Side-chain replacements in a minibinder against a phage gp6-like connector protein

The target is a phage gp6-like head-tail connector protein: MSVISLTIARHHLRDPDDDDEYLELLIEAAEGQAMDYLNRRFYADQEALELAVAVGDAGERPMVSNKQISAACLLILGHLYANREDVVIGTIATELPKGSAALLTPHRIGWGV

The starting design is a 63-residue minibinder: SNSDELSEITRFILSILAGAAIQMIQQLIEAIKKGDKGEVKERFEALIAFLEEAIESIKKILN

Backbone model:
């Protein structure tokens, strides 16, 4: 379940010309990058988290989203959108913007080893 | 009054960004209370990095 709605994404990106399907893929990519950085999954609310746990999809130490997670996803989405035409293979895919990483860092698990 | 009012969606986005800043400041305050010099430096640098990245979005939202 996404923490960024398509409506919020379009507003954040200032009503882009791209279709809904493309923007939904970017939203999924942004949230995926955030979860990869965290080394854990997050969910929009407690109900979504509990459902994921019940079906075995939540992994280690899942969490409910918060303002830092939401802000990070919005910033990552903006970054992916701004760079959608200038793909530098390996460079863009491996580096979060500094502000997004800073928001996520306090919630990371399993890092430092 | 319409030109001077923020839309519901704009207010929601700004509240997310402002809420994130509040959480970062709370984390900084806790580091200060613990007296952990390294964590205090890290939390200040994190807050600065967030604001630097968010500034362009905030400017666009308020235009």
């Amino acid at each position: 379940m996404s923490v960024i709605s398509l409506t919020i994404a379009r507003h954040h990106l200032r009503d882009p010309d791209d279709d809904d399907e493309y923007l939904e893929l970017l939203i999924e990519a942004a949230e995926g990058q955030a979860m990869d950085y965290l080394n854990r999954r997050f969910y929009a609310d407690q109900e979504a988290l509990e459902l994921a746990v019940a079906v075995g999809d939540a992994g280690e130490r899942p969490m409910v989203s918060n303002k830092q997670i939401s802000a990070a996803c919005l910033l990552i989405l903006g970054h992916l959108y701004a760079n959608r035409e200038d793909v530098v293979i390996g460079t863009i895919a491996t580096e979060l913007p500094k502000g997004s990483a800073a928001l996520l860092t306090p919630h990371r698990i399993g890092w430092g080893v | 009054s319409n030109s001077d009012e923020l839309s519901e969606i704009t207010r929601f986005i700004l509240s997310i960004l402002a809420g994130a800043a509040i959480q970062m400041i709370q984390q900084l305050i806790e580091a200060i209370k613990k007296g952990d010099k390294g964590e205090v430096k890290e939390r200040f640098e994190a807050l600065i990095a967030f604001l630097e990245e968010a500034i362009e979005s905030i400017k666009k939202i308020l235009n």

All structures and effects here come from comparing computed models of the complex, and none is measured.

The binder lays two helices against the target. On helix 1, I9, T10, F12 and I13 gather around the target's I8, H11 and H12, while I16 rests on target S70, A71 and L74. Further along, A20, Q23 and Q27 meet the region around target Q68, and M24 lies against target A102 and L103. On helix 2, F50 touches target L75 and L103, and E53 hydrogen-bonds to target G99 and S100. Each step makes one replacement in the template, the best binder so far.

1. A20I sharply decreases predicted affinity. The helix 1 alanine fits against target K67 and Q68, whereas the isoleucine variant cannot be placed reliably. A branched side chain probably needs more room than this close approach allows.

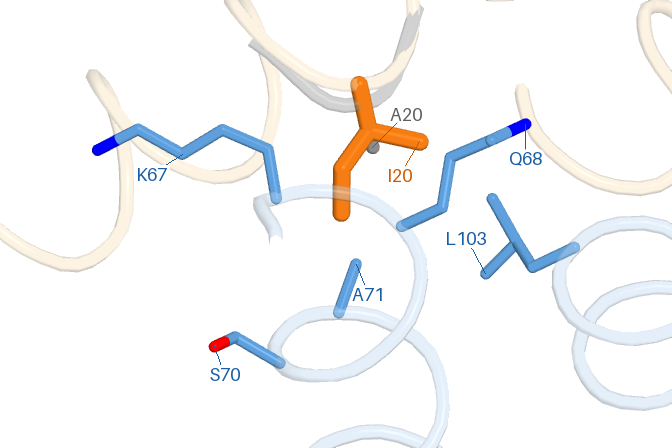
A20I is overlaid on the earlier pose, with the old side chain gray, the new one orange, and target residues including K67, Q68 and A71 blue. These views use one predicted model apiece and draw its polar contacts as dashes; only those that persist from model to model count as bonds in the text.

2. S7L is predicted to weaken binding greatly. The serine, in a binder loop, only grazes target H11, and with leucine the docking becomes uncertain. So slight a contact does not explain the loss, though the loop may prefer a small polar residue.

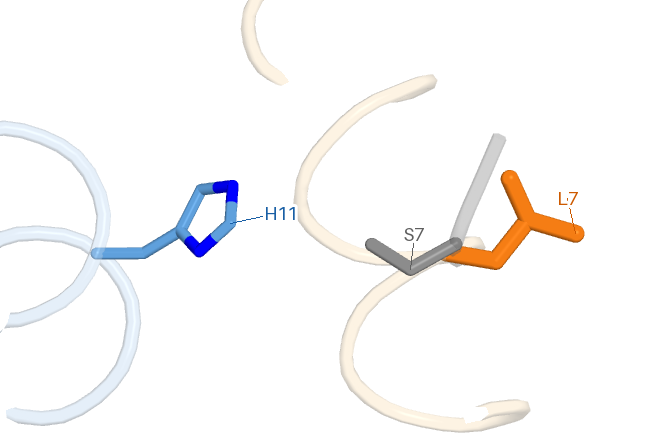
S7L is shown beside target H11.

3. With A20W, computed binding goes down steeply. The alanine's fit against target K67 and Q68 gives way to an unresolved arrangement. Both an aliphatic and an aromatic enlargement now fare badly, suggesting space for little more than a methyl group.

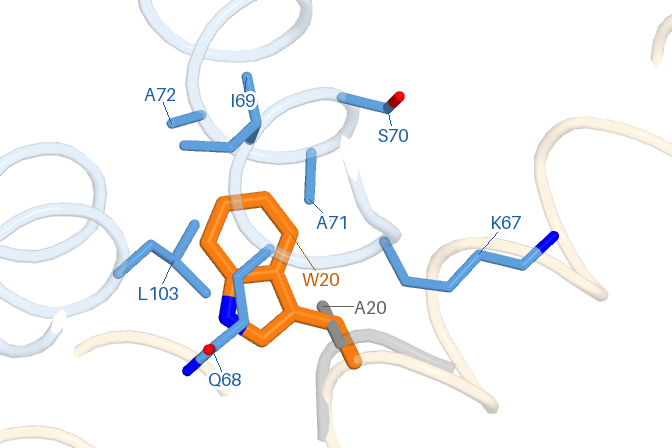
A20W is overlaid on the earlier pose, near target K67 through A72 and L103.

4. Q27I brings a large decrease in predicted affinity. On helix 1, the glutamine hydrogen-bonds to target Q68 and leans on target P106. Isoleucine has no side-chain group to make that bond, which may be why the variant finds no dependable position.

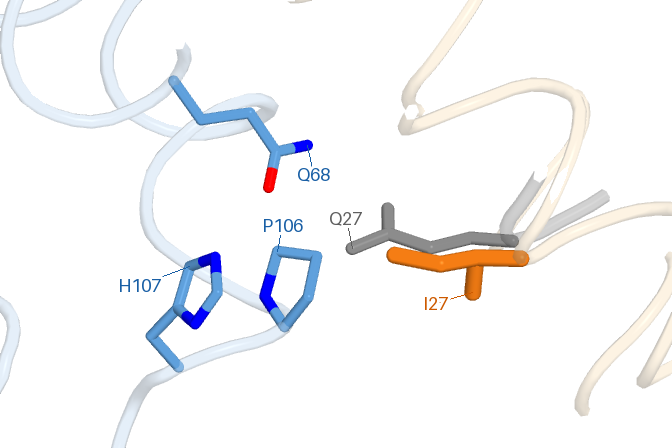
Q27I appears with target Q68, P106 and H107.

5. Q27N is predicted to weaken binding. Asparagine keeps the amide but is one carbon shorter, and the complex is again uncertain. Reaching target Q68 and P106 seems to require glutamine's length as well as its polarity.

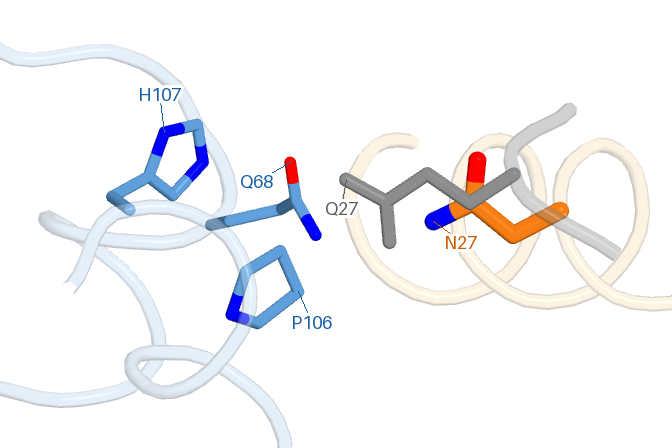
Q27N appears with target Q68, P106 and H107.

6. A46L lowers computed binding. This helix 2 alanine sits against target A102, and the leucine variant has no trustworthy placement. Two facing alanines let helices approach closely, so extra bulk plausibly pushes them apart. The starting design is still the template.

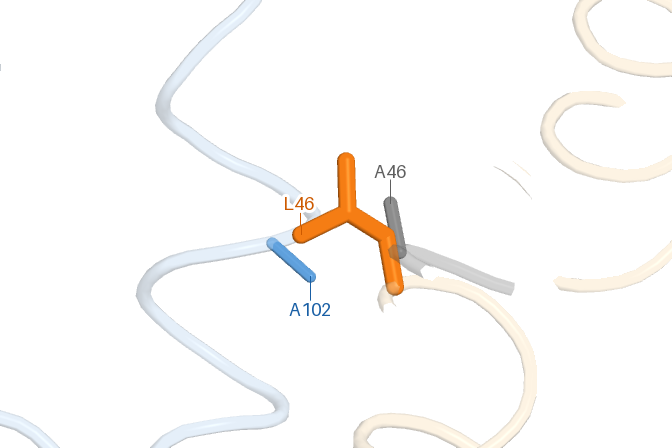
A46L is shown opposite target A102.

7. With I9P, predicted affinity increases. Proline touches target H11 just as isoleucine does, and binder M24 gains a contact with target Q68. Position 9 lies near the start of helix 1, where proline is often tolerated and its rigid ring may help set the backbone. P9 enters the template.

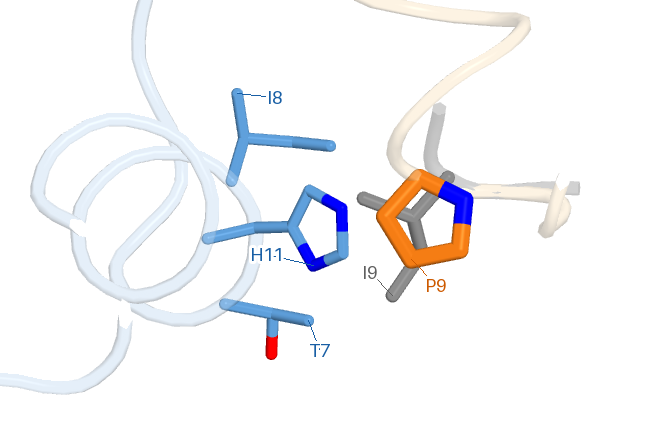
I9P is drawn with target T7, I8 and H11.

8. T10D is predicted to strengthen binding. Threonine's hydrogen bond to target H11 gives way to a glancing contact, while binder M24 loses target Q68 and binder A46 loses target A102. These losses do not explain the gain. A negative charge may suit both the first turn of helix 1 and the nearby target R14. The template now carries I9P/T10D.

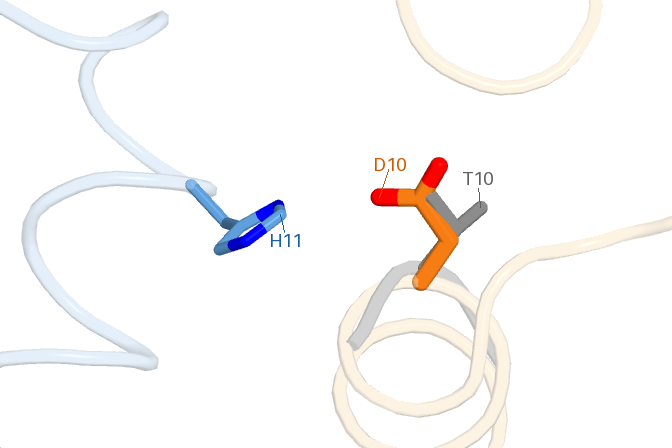
T10D is drawn next to target H11.

9. A49L leaves predicted affinity essentially unchanged. Either side chain rests against target K98 from helix 2. That flexible lysine probably accommodates the larger group without burying much of it, and the template keeps alanine.

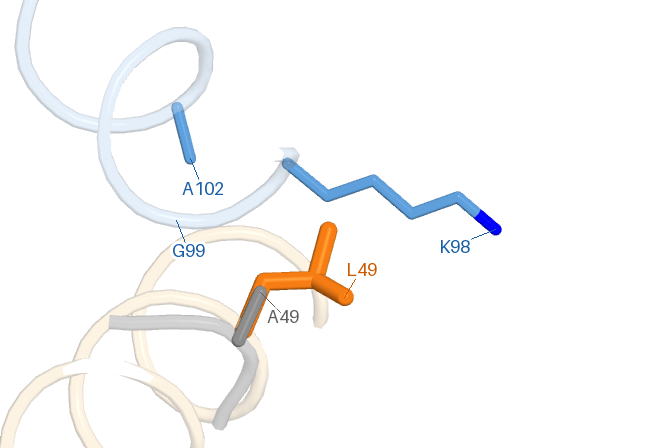
A49L is shown with target K98, G99 and A102.

10. With M24S, computed binding goes up. This helix 1 position trades methionine's nonpolar contacts with target A102 and L103 for a hydrogen bond to target Q68, and binder A46 regains target A102. The new bond may help, as may the closer seating a small residue allows. The template becomes I9P/T10D/M24S.

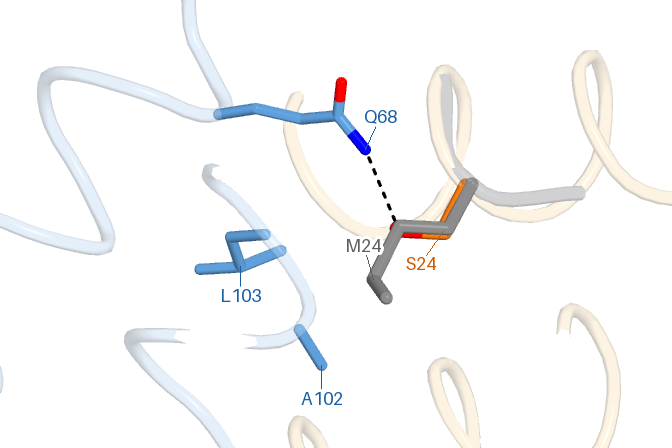
M24S is shown among target Q68, A102 and L103.

11. Q23T greatly decreases predicted affinity. From helix 1, glutamine touches target N66 and Q68 and hydrogen-bonds to the backbone of target K67 and Q68. Threonine makes no lasting contact, probably because it is too short. Helix 2 also suffers: A46 loses target A102, E53 its bond to target G99, and K60 its contact with target R14.

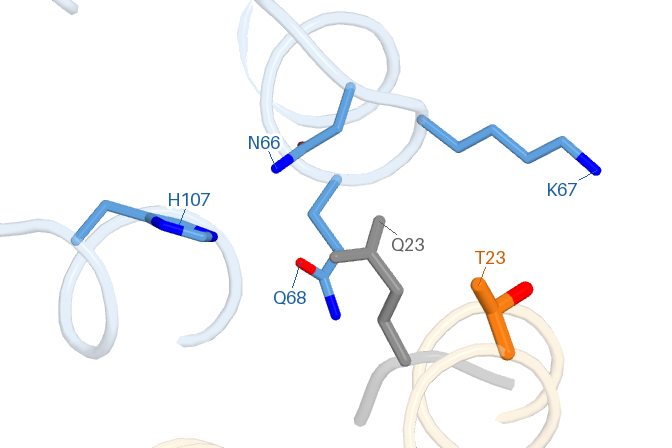
Q23T appears with target N66, K67, Q68 and H107.

12. L17V is predicted to weaken binding severely. The helix 1 leucine only brushes target A71, and valine has no persistent target partner. Binder I16 loses target L74, while binder E53 exchanges its bonds to target S100 for one to the backbone of target K98. Leucine may therefore act indirectly, holding the binder's helices in register.

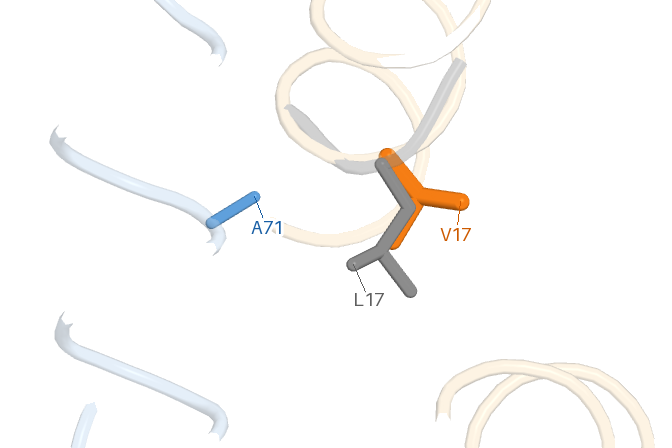
L17V is drawn near target A71.

13. L17E sends computed binding far down. The faint contact with target A71 disappears, binder I16 loses target K67, and binder E53 again lets go of target S100. With both a smaller and a charged residue disturbing the same bonds, this site appears to need leucine's shape and hydrophobicity together.

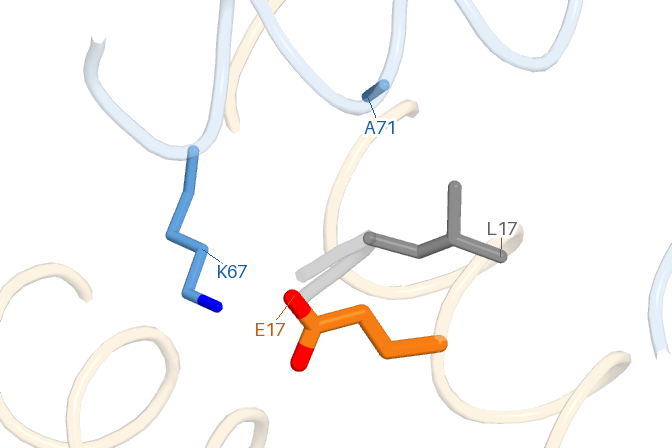
L17E is drawn near target K67 and A71.

14. With Q23E, predicted affinity holds about level. Glutamate keeps the contacts with target N66 and Q68 and the bonds to the target backbone, and also lies against target K67. Matching glutamine's length and offering an acceptor oxygen seems to matter more than charge. Q23 stays in the template.

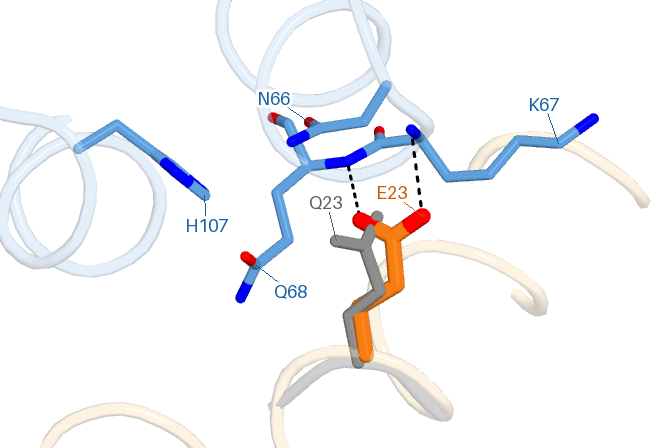
Q23E is shown with target N66, K67, Q68 and H107.

15. A46V causes a steep decrease in predicted affinity. Valine still touches target A102, so the contacts alone give no explanation. As with leucine, added bulk may spoil the close approach, and valine's branching next to the backbone also suits a helix poorly.

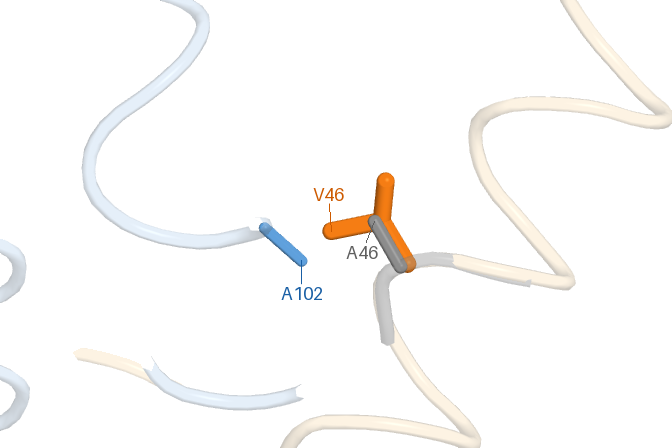
A46V is shown opposite target A102.

16. Q23N is predicted to make binding much weaker. Where glutamine bonds to the backbone of target K67 and Q68, the asparagine variant yields no reliable arrangement. Reach is the likeliest reason, since glutamate is tolerated and both shorter residues are not.

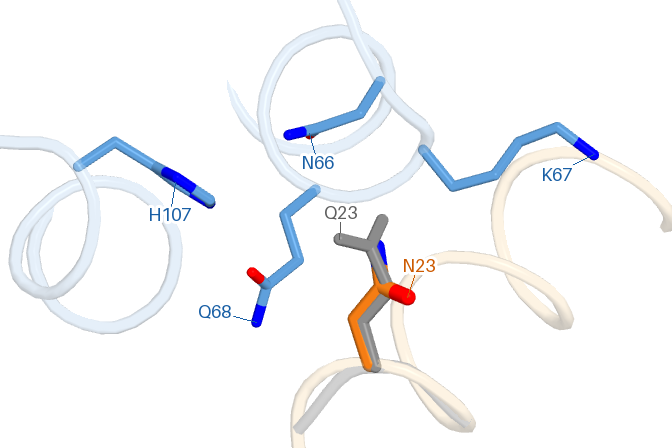
Q23N is overlaid on the earlier pose beside target N66, K67, Q68 and H107.

The best design is I9P/T10D/M24S, with predicted affinity far above that of the start: SNSDELSEPDRFILSILAGAAIQSIQQLIEAIKKGDKGEVKERFEALIAFLEEAIESIKKILN

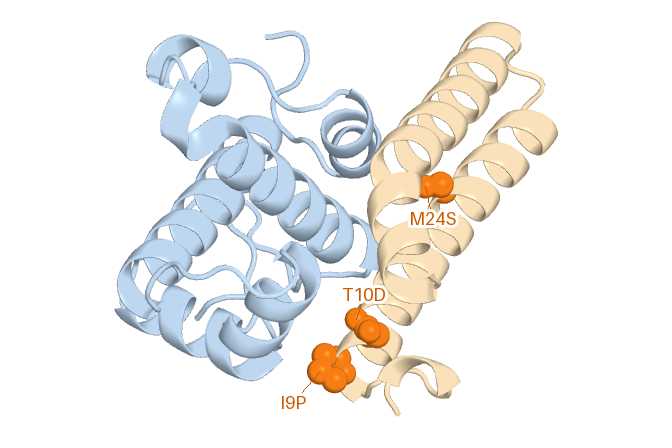
The final complex shows the target in pale blue and the binder in pale orange, with the I9P/T10D/M24S side chains as orange spheres.

Against this target, the predictions favor a hydrophobic center flanked by well-placed polar groups. Binder F12, I13, I16 and F50 cover target I8, A71, L74, L75 and L103, and binder E53 bonds to target G99 and S100, although none of these five is tested by replacement. Early in helix 1, the models prefer proline at 9 and aspartate at 10, which forms a salt bridge with target R14 in the final complex. Around target Q68, they favor hydrogen-bonding side chains of particular lengths: glutamine or glutamate at binder position 23, serine at 24 and glutamine at 27.

The predictions also favor keeping the binder's alanines at 20 and 46, its leucine at 17 and its serine at 7, while position 49 accepts alanine or leucine. They argue against adding bulk where the helices meet closely, shortening the polar side chains at 23 and 27, and assuming that a residue with little target contact is free to change.